# Mutations in a minibinder directed at the transcription antitermination protein NusB from Chlamydiia

Target sequence: MALPKQKFRELVFQLLYSKDIGDVTDKEMVPLMMNQLKVAKSAVREAQEYVKQIMVNRGAIDEKIGEHSASYSFSRIQVIERNIMRLAVFEMLHDPSTPEKVSISEAIRLARKFATPESANFINAVLDNIYKSTQGVQPESDDITKSIEALTKSEEAAHDAAKATPPTIESEGDLFSEE

Starting binder sequence: MSFEIQKELMKIKRLLLELRRSLRIVKRDDDDDDDDDDDDDDDERQNALFMIIILLLIIFKSVRKLKKEMKEEKE

Computed backbone of the complex, before any changes:
Amino acid sequence: MALPKQKFRELVFQLLYSKDIGDVTDKEMVPLMMNQLKVAKSAVREAQEYVKQIMVNRGAIDEKIGEHSASYSFSRIQVIERNIMRLAVFEMLHDPSTPEKVSISEAIRLARKFATPESANFINAVLDNIYKSTQGVQPESDDITKSIEALTKSEEAAHDAAKATPPTIESEGDLFSEE
Amino acid sequence: MSFEIQKELMKIKRLLLELRRSLRIVKRDDDDDDDDDDDDDDDERQNALFMIIILLLIIFKSVRKLKKEMKEEKE
């Protein structure tokens, strides 16, 4: 590829978005991208070919996204978000030249550039879960986060209980139950 | 025919919502700081404007299609 990989990902995303949001043909997109993004025709053609590879795998990619986006059905995911994730998941599963963490970081960059910080957070959560499943690790990061939040609340509750109630030494049955 | 017109109208509505979101993203760089004097490496700005251009093109094609369908229905 002649373009830097970051710029290439941007072309691929913009093609994915365009195909998803409307009926713009590959032929129509070539001059638009060349003129508006100042890129060579060969770069557009390479990005279009990469998009074709993604689309061949789209069903499996979308299924993986839906499995790891528990709070949202796939049909409720915004067009920008799903196409950023399609690119990232394809890279993670099918492009061994890119470390999977790089694919996630790039998806977050794209989300901040083309979407919102909220979208970036959502995409990060979904892709992180997918990453863990590809590593054979159960996705426990949500459980760990929930555990940290519960621990924080427990510390606050213990602090409040210490103010209101003495420690439970006299109520601990071990001293009395042993005899 | 009426179904095709309704389908195209729903598409246009969805596209307008996407356009509104894209415009808000561009505008959220807060007015009027002084950063807009930097006109050369505007890769980020070029990409945002391209997304808007794509949306406008698709909306234009959908409106033309809708106008053709409405004209054919009246004939």

All structures and effects on binding described here came from computation rather than experiment.

## Round 1: lysine 61 to glutamate

Mutating the binder's lysine 61 to glutamate made the modelled interface deteriorate sharply. The lysine, on the second helix, had formed a salt bridge with target Glu28 and a hydrogen bond to the backbone of target Asp23. The variant could not be placed reliably, plausibly because a negative charge was repelled by this acidic patch. The starting design remained the template, the best design so far and the basis for the next mutation.

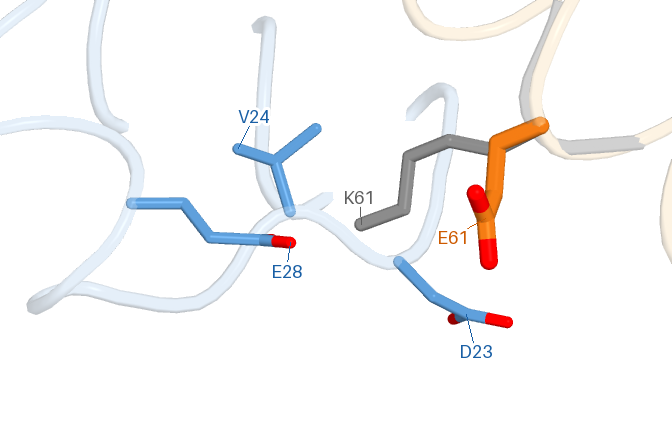
Lysine 61 to glutamate, with the variant laid onto the earlier pose, showing the old side chain in gray, the new one in orange and target Asp23, Val24 and Glu28 in blue. Each close-up shows one of several predicted models, with close polar atoms joined by dashes; the text goes by what most predictions agree on, which may be fewer bonds.

## Round 2: asparagine 47 to methionine and lysine 61 to arginine

With asparagine 47 changed to methionine and lysine 61 to arginine, the modelled interface improved greatly. On the binder's second helix, Asn47 had hydrogen-bonded to target Glu10 and Gln14 and touched Lys113 and Phe114. Methionine gave up those bonds and lay against target Lys7, Glu10, Gln14, Leu37 and Phe114, suggesting a site suited to a flexible nonpolar chain. Arg61 kept the salt bridge to target Glu28, though not the bond to Asp23. Neither mutation could be credited alone, and both entered the template.

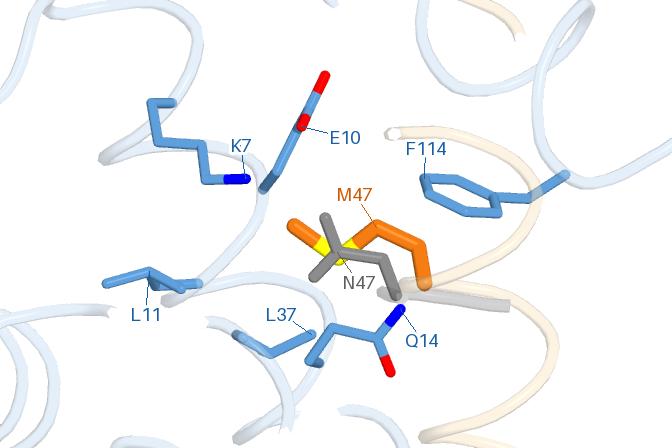
Asparagine 47 to methionine, with the old binder laid onto the new pose, among target Lys7, Glu10, Leu11, Gln14, Leu37 and Phe114.

## Round 3: aspartate 43 to asparagine

Changing aspartate 43 to asparagine left the modelled interface essentially unchanged. This second-helix aspartate had formed salt bridges with target Lys7 and Lys113, but sat close to the like-charged Glu10. Asparagine hydrogen-bonded to Glu10 instead, so lost attraction and relieved repulsion may have cancelled. The template kept aspartate.

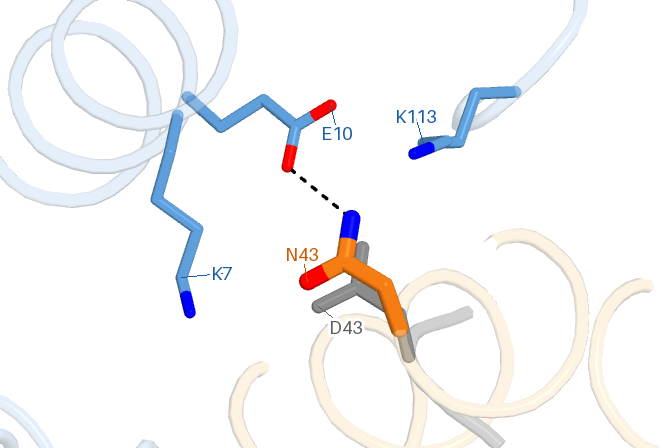
Aspartate 43 to asparagine, beside target Lys7, Glu10 and Lys113.

## Round 4: glutamate 44 to histidine

Mutating glutamate 44 to histidine made no appreciable difference to the modelled interface. Both side chains rested against target Lys113, and the backbone of binder Met47 gained a hydrogen bond to target Gln14. The negative charge at position 44 appeared dispensable, but histidine was not adopted.

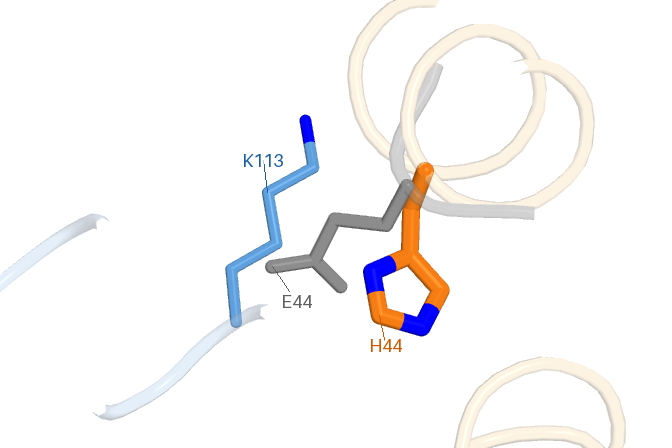
Glutamate 44 to histidine, next to target Lys113.

## Round 5: methionine 47 to lysine and arginine 61 to histidine

When methionine 47 went to lysine and arginine 61 to histidine, the modelled interface deteriorated severely, and no dependable binding arrangement emerged. Lysine presumably brought a positive charge into the site lined by target Leu37, Phe114 and Lys7, while histidine, shorter than arginine and mostly neutral, was a poor partner for target Glu28. Either could have been responsible, and both were discarded.

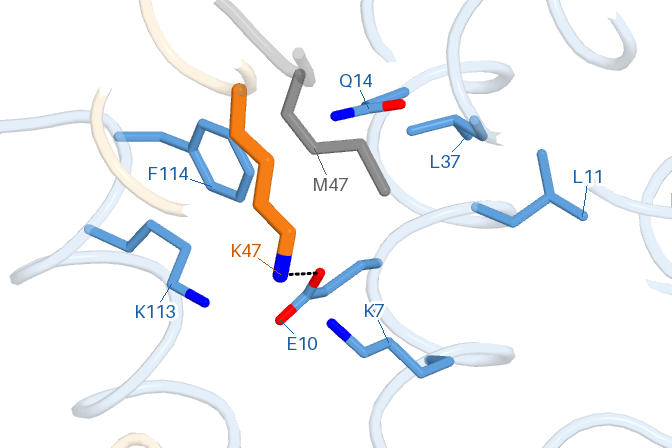
Methionine 47 to lysine, with target Lys7, Glu10, Leu11, Gln14, Leu37, Lys113 and Phe114.

## Round 6: glutamate 18 to leucine and alanine 48 to glycine

Mutating glutamate 18 to leucine and alanine 48 to glycine improved the modelled interface. Glu18, on the binder's first helix, had hydrogen-bonded to target Tyr17 and touched Val79. Leucine kept only the Val79 contact, for which a nonpolar side chain seemed well suited. Position 48 had no persistent contact with the target before or after. Elsewhere, binder Arg21 gained a salt bridge to target Glu81 and a hydrogen bond to Ser119, and binder Ile25 met target Ala115. The pair, whose effects were not separated, joined the template.

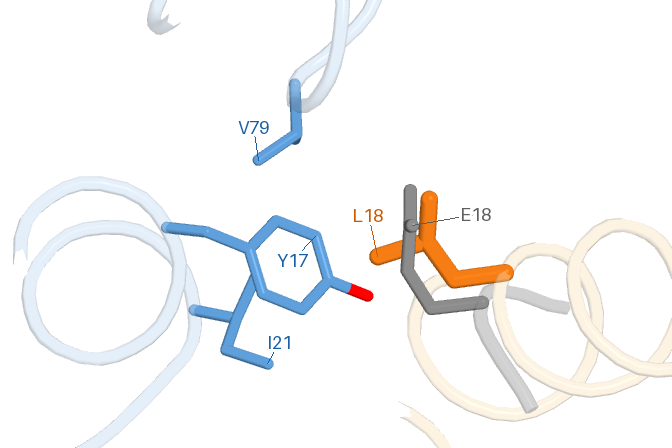
Glutamate 18 to leucine, near target Tyr17, Ile21 and Val79.

## Round 7: arginine 61 to tryptophan

Mutating arginine 61 to tryptophan caused a large deterioration in the modelled interface. The salt bridge to target Glu28 gave way to a glancing contact, and binder Met47, Ile53 and Leu55 lost touch with target Lys113, Gln36 and Tyr17, respectively. As in round 1, a long cationic side chain appeared important here, perhaps for seating the whole helix. Arginine stayed.

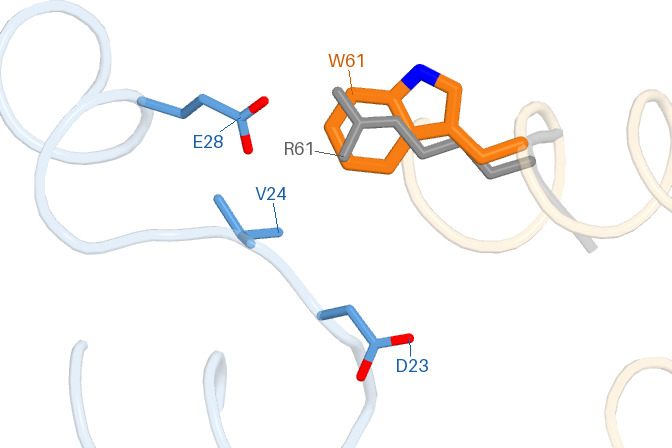
Arginine 61 to tryptophan, facing target Asp23, Val24 and Glu28.

## Round 8: lysine 13 to arginine

After lysine 13 was changed to arginine, the modelled interface was much as before. Neither residue engaged the target consistently from this first-helix position, and the charge was conserved. The template was retained.

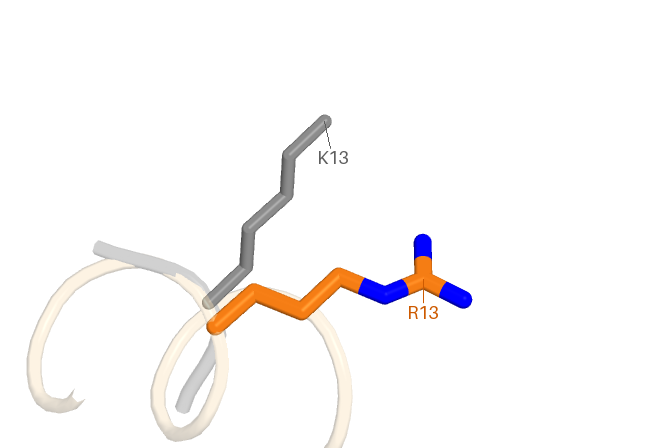
Lysine 13 to arginine, with no target residue close enough to be drawn.

## Round 9: arginine 21 to tyrosine and arginine 61 to histidine

Taking arginine 21 to tyrosine and arginine 61 to histidine made the modelled interface deteriorate. Binder Arg21 had hydrogen-bonded to target Gln78 and Ser119 and paired with Glu81, whereas tyrosine lay against Ile80 and Thr116. His61 made no lasting contact with the target. Each mutation thus removed a salt bridge, which probably explained the decline, although their shares were unknown. Neither was kept.

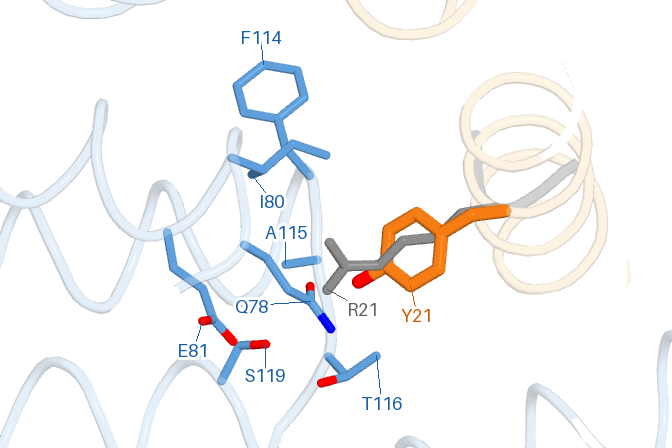
Arginine 21 to tyrosine, among target Gln78, Ile80, Glu81, Phe114, Ala115, Thr116 and Ser119.

## Round 10: leucine 15 to phenylalanine and leucine 18 to serine

With leucine 15 mutated to phenylalanine and leucine 18 to serine, the modelled interface deteriorated drastically. On the first helix, Leu15 had only grazed target Ile21, and Leu18 had rested on target Val79. The variant's position on the target was uncertain, so crowding by phenylalanine and loss of nonpolar surface with serine remained conjectures. The template kept both leucines.

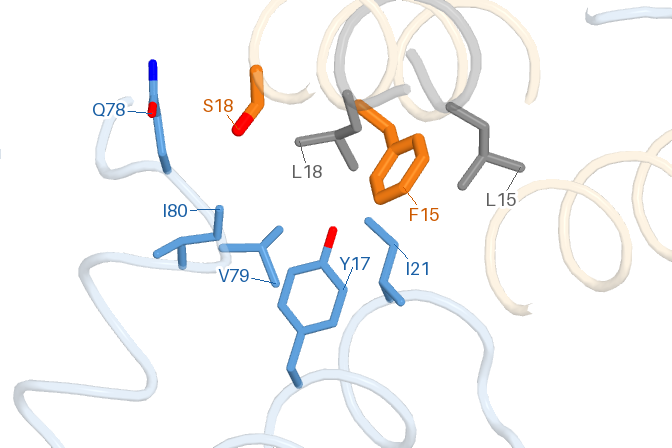
Leucine 18 to serine and leucine 15 to phenylalanine, with target Tyr17, Ile21, Gln78, Val79 and Ile80.

## Round 11: leucine 55 to threonine

Changing leucine 55 to threonine had little effect on the modelled interface. The second-helix leucine had leaned on target Tyr17 and Ile21, while threonine hydrogen-bonded to Tyr17. Binder Leu15 gained contact with target Ile21, but binder Arg21 and Ile25 parted from target Ser119 and Ala115. The position apparently tolerated a smaller polar residue, though leucine was retained.

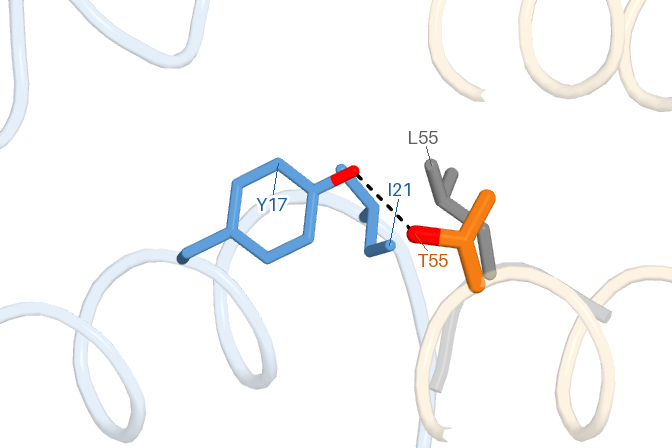
Leucine 55 to threonine, beside target Tyr17 and Ile21.

## Round 12: arginine 28 to lysine and phenylalanine 50 to leucine

Mutating arginine 28 to lysine and phenylalanine 50 to leucine led the modelled interface to deteriorate. From the binder's loop, Arg28 had hydrogen-bonded to the backbone of target Arg112 and Ala115; lysine, with fewer hydrogen-bond donors, merely brushed Pro117. On the second helix, Phe50 had nestled among target Gln14, Met29, Leu32, Met33, Gln36 and Leu37, and leucine no longer reached Met29. Binder Met47 also lost target Lys7 and Lys113. Either conservative mutation might have been costly, and neither was carried forward.

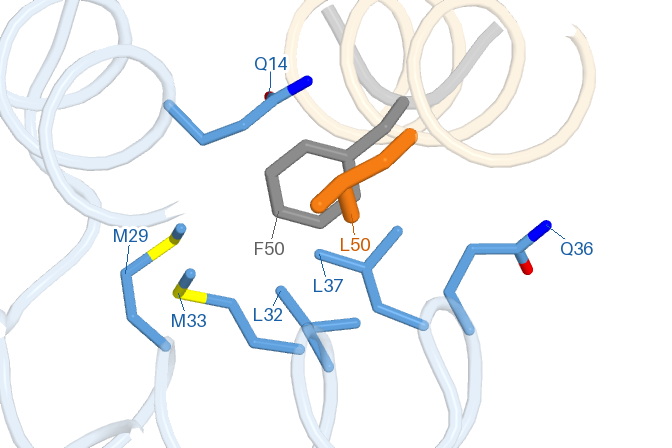
Phenylalanine 50 to leucine, among target Gln14, Met29, Leu32, Met33, Gln36 and Leu37.

## Round 13: phenylalanine 50 to tryptophan and isoleucine 53 to leucine

When phenylalanine 50 became tryptophan and isoleucine 53 became leucine, the modelled interface deteriorated. Trp50 touched only target Gln36 and Leu37, suggesting that the larger ring did not fit the pocket, and Leu53 lost the isoleucine's contact with Gln36. Binder Met47, Ile54 and Leu55 also shed contacts. The loss could not be assigned to one mutation, and the template stood.

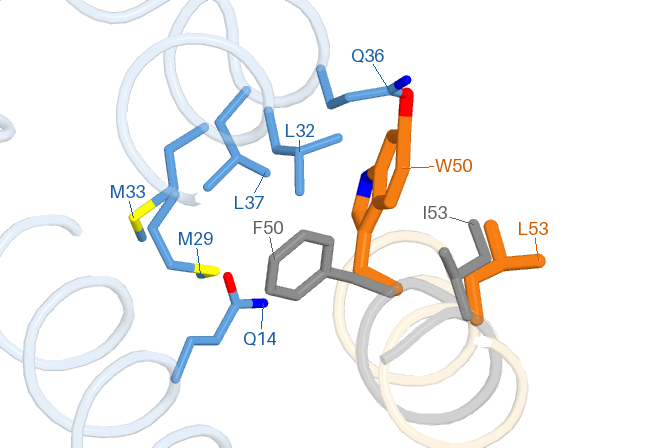
Phenylalanine 50 to tryptophan and isoleucine 53 to leucine, with target Gln14, Met29, Leu32, Met33, Gln36 and Leu37.

## Round 14: glutamate 44 to threonine

Changing glutamate 44 to threonine brought an improvement in the modelled interface. Both residues lay against target Lys113, so the local contact did not explain the gain. Elsewhere, binder Leu18 and Leu57 reached target Ile21 and Val24, and binder Arg28 bonded to the backbone of target Lys113, while contacts with target Gln14, Ala115 and Ser119 were lost. A small repositioning seemed likelier than simple charge removal, since histidine had brought no benefit. Thr44 entered the template.

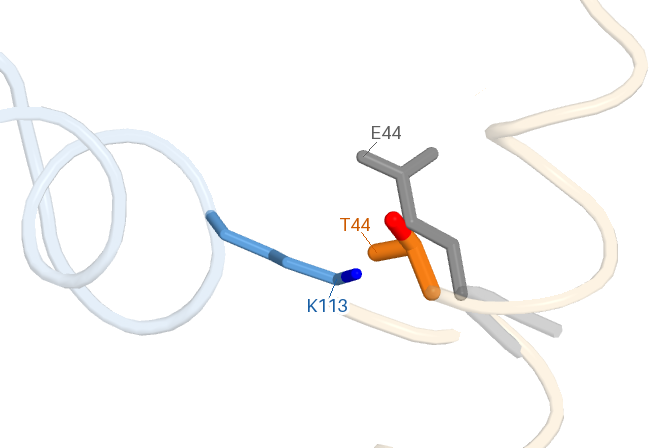
Glutamate 44 to threonine, next to target Lys113.

## Round 15: arginine 28 to glutamate and threonine 44 to serine

With arginine 28 mutated to glutamate and threonine 44 to serine, the modelled interface deteriorated. Binder Glu28 lost the arginine's hydrogen bonds to the backbone of target Arg112 and Lys113, as expected of a side chain unable to donate to carbonyl oxygens. Ser44 still touched target Lys113, and first-helix contacts shifted. The loop mutation was the likelier cause, though it was not isolated, and both were dropped.

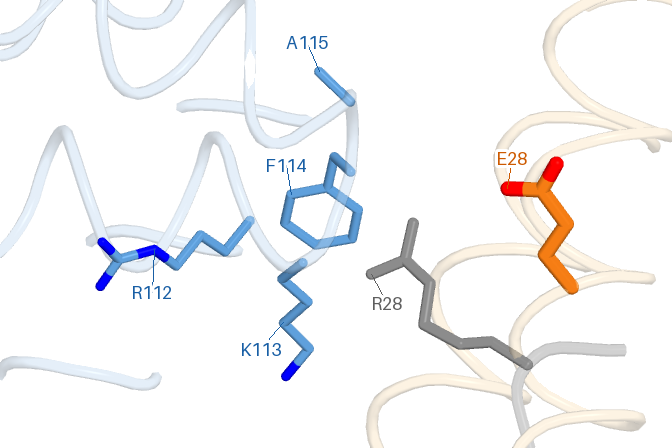
Arginine 28 to glutamate, near target Arg112, Lys113, Phe114 and Ala115.

## Round 16: leucine 55 to threonine and isoleucine 58 to leucine

Mutating leucine 55 to threonine and isoleucine 58 to leucine left the modelled interface about level with the template's. Thr55 only skimmed target Tyr17 and Ile21, while Leu58 preserved the isoleucine's contacts with target Ile21, Gly22 and Val24, a patch that seemed to accept either isomer. Binder Arg61 gained a bond to the backbone of target Asp23, and binder Leu57 lost target Val24. Neither mutation was adopted.

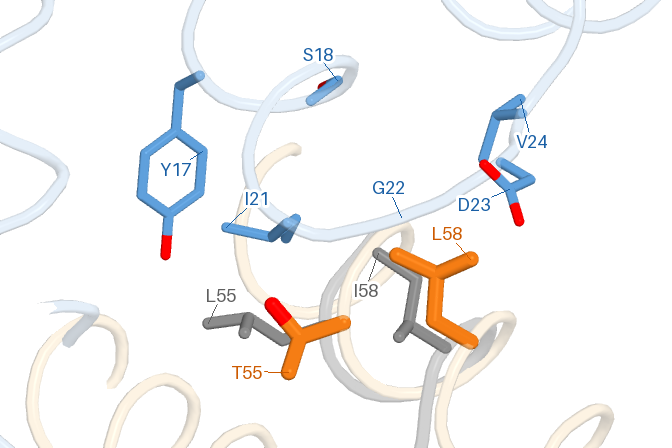
Isoleucine 58 to leucine and leucine 55 to threonine, with target Tyr17, Ser18, Ile21, Gly22, Asp23 and Val24.

## The resulting design and the preferences of NusB

The best design came from round 14 and carried Leu18, Thr44, Met47, Gly48 and Arg61. Its modelled interface was confidently predicted and greatly improved over the starting design's.

Final binder sequence: MSFEIQKELMKIKRLLLLLRRSLRIVKRDDDDDDDDDDDDDDDTRQMGLFMIIILLLIIFRSVRKLKKEMKEEKE

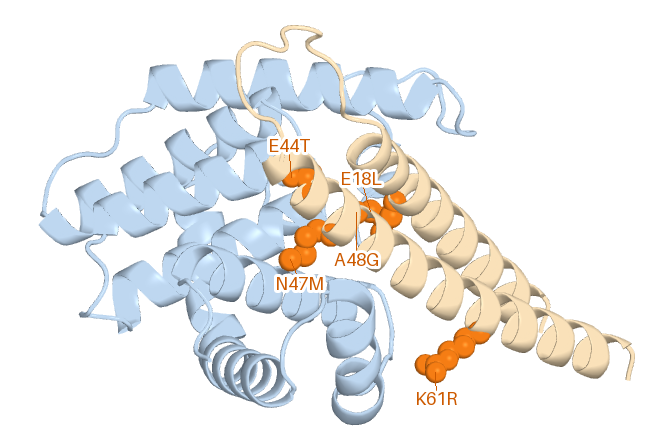
The final complex, with the target in pale blue, the binder in pale orange and side chains that differ from the start as orange spheres.

The predictions favored a nonpolar core on the binder's second helix: methionine at 47 against target Leu37 and Phe114, phenylalanine at 50 in the pocket lined by target Met29, Leu32 and Met33, and isoleucine or leucine at 58 over target Ile21 and Val24. Binder Met51 and Ile54 also lay in this core but were never varied. Leucine at 18, near target Ile21, and threonine at 44, against target Lys113, completed the preferred packing, while positions 13, 43 and 55 tolerated the mutations tried.

Around the core, the predictions favored arginines: at 61 for target Glu28, at 21 for target Glu81, and at 28 for the target backbone at Arg112 and Lys113. They argued most directly against an acidic or bulky aromatic residue at 61. On the weaker evidence of paired mutations, they also argued against histidine at 61, lysine at 47, a smaller or larger side chain at 50, phenylalanine at 15 with serine at 18, and giving up the arginine at 21 or 28.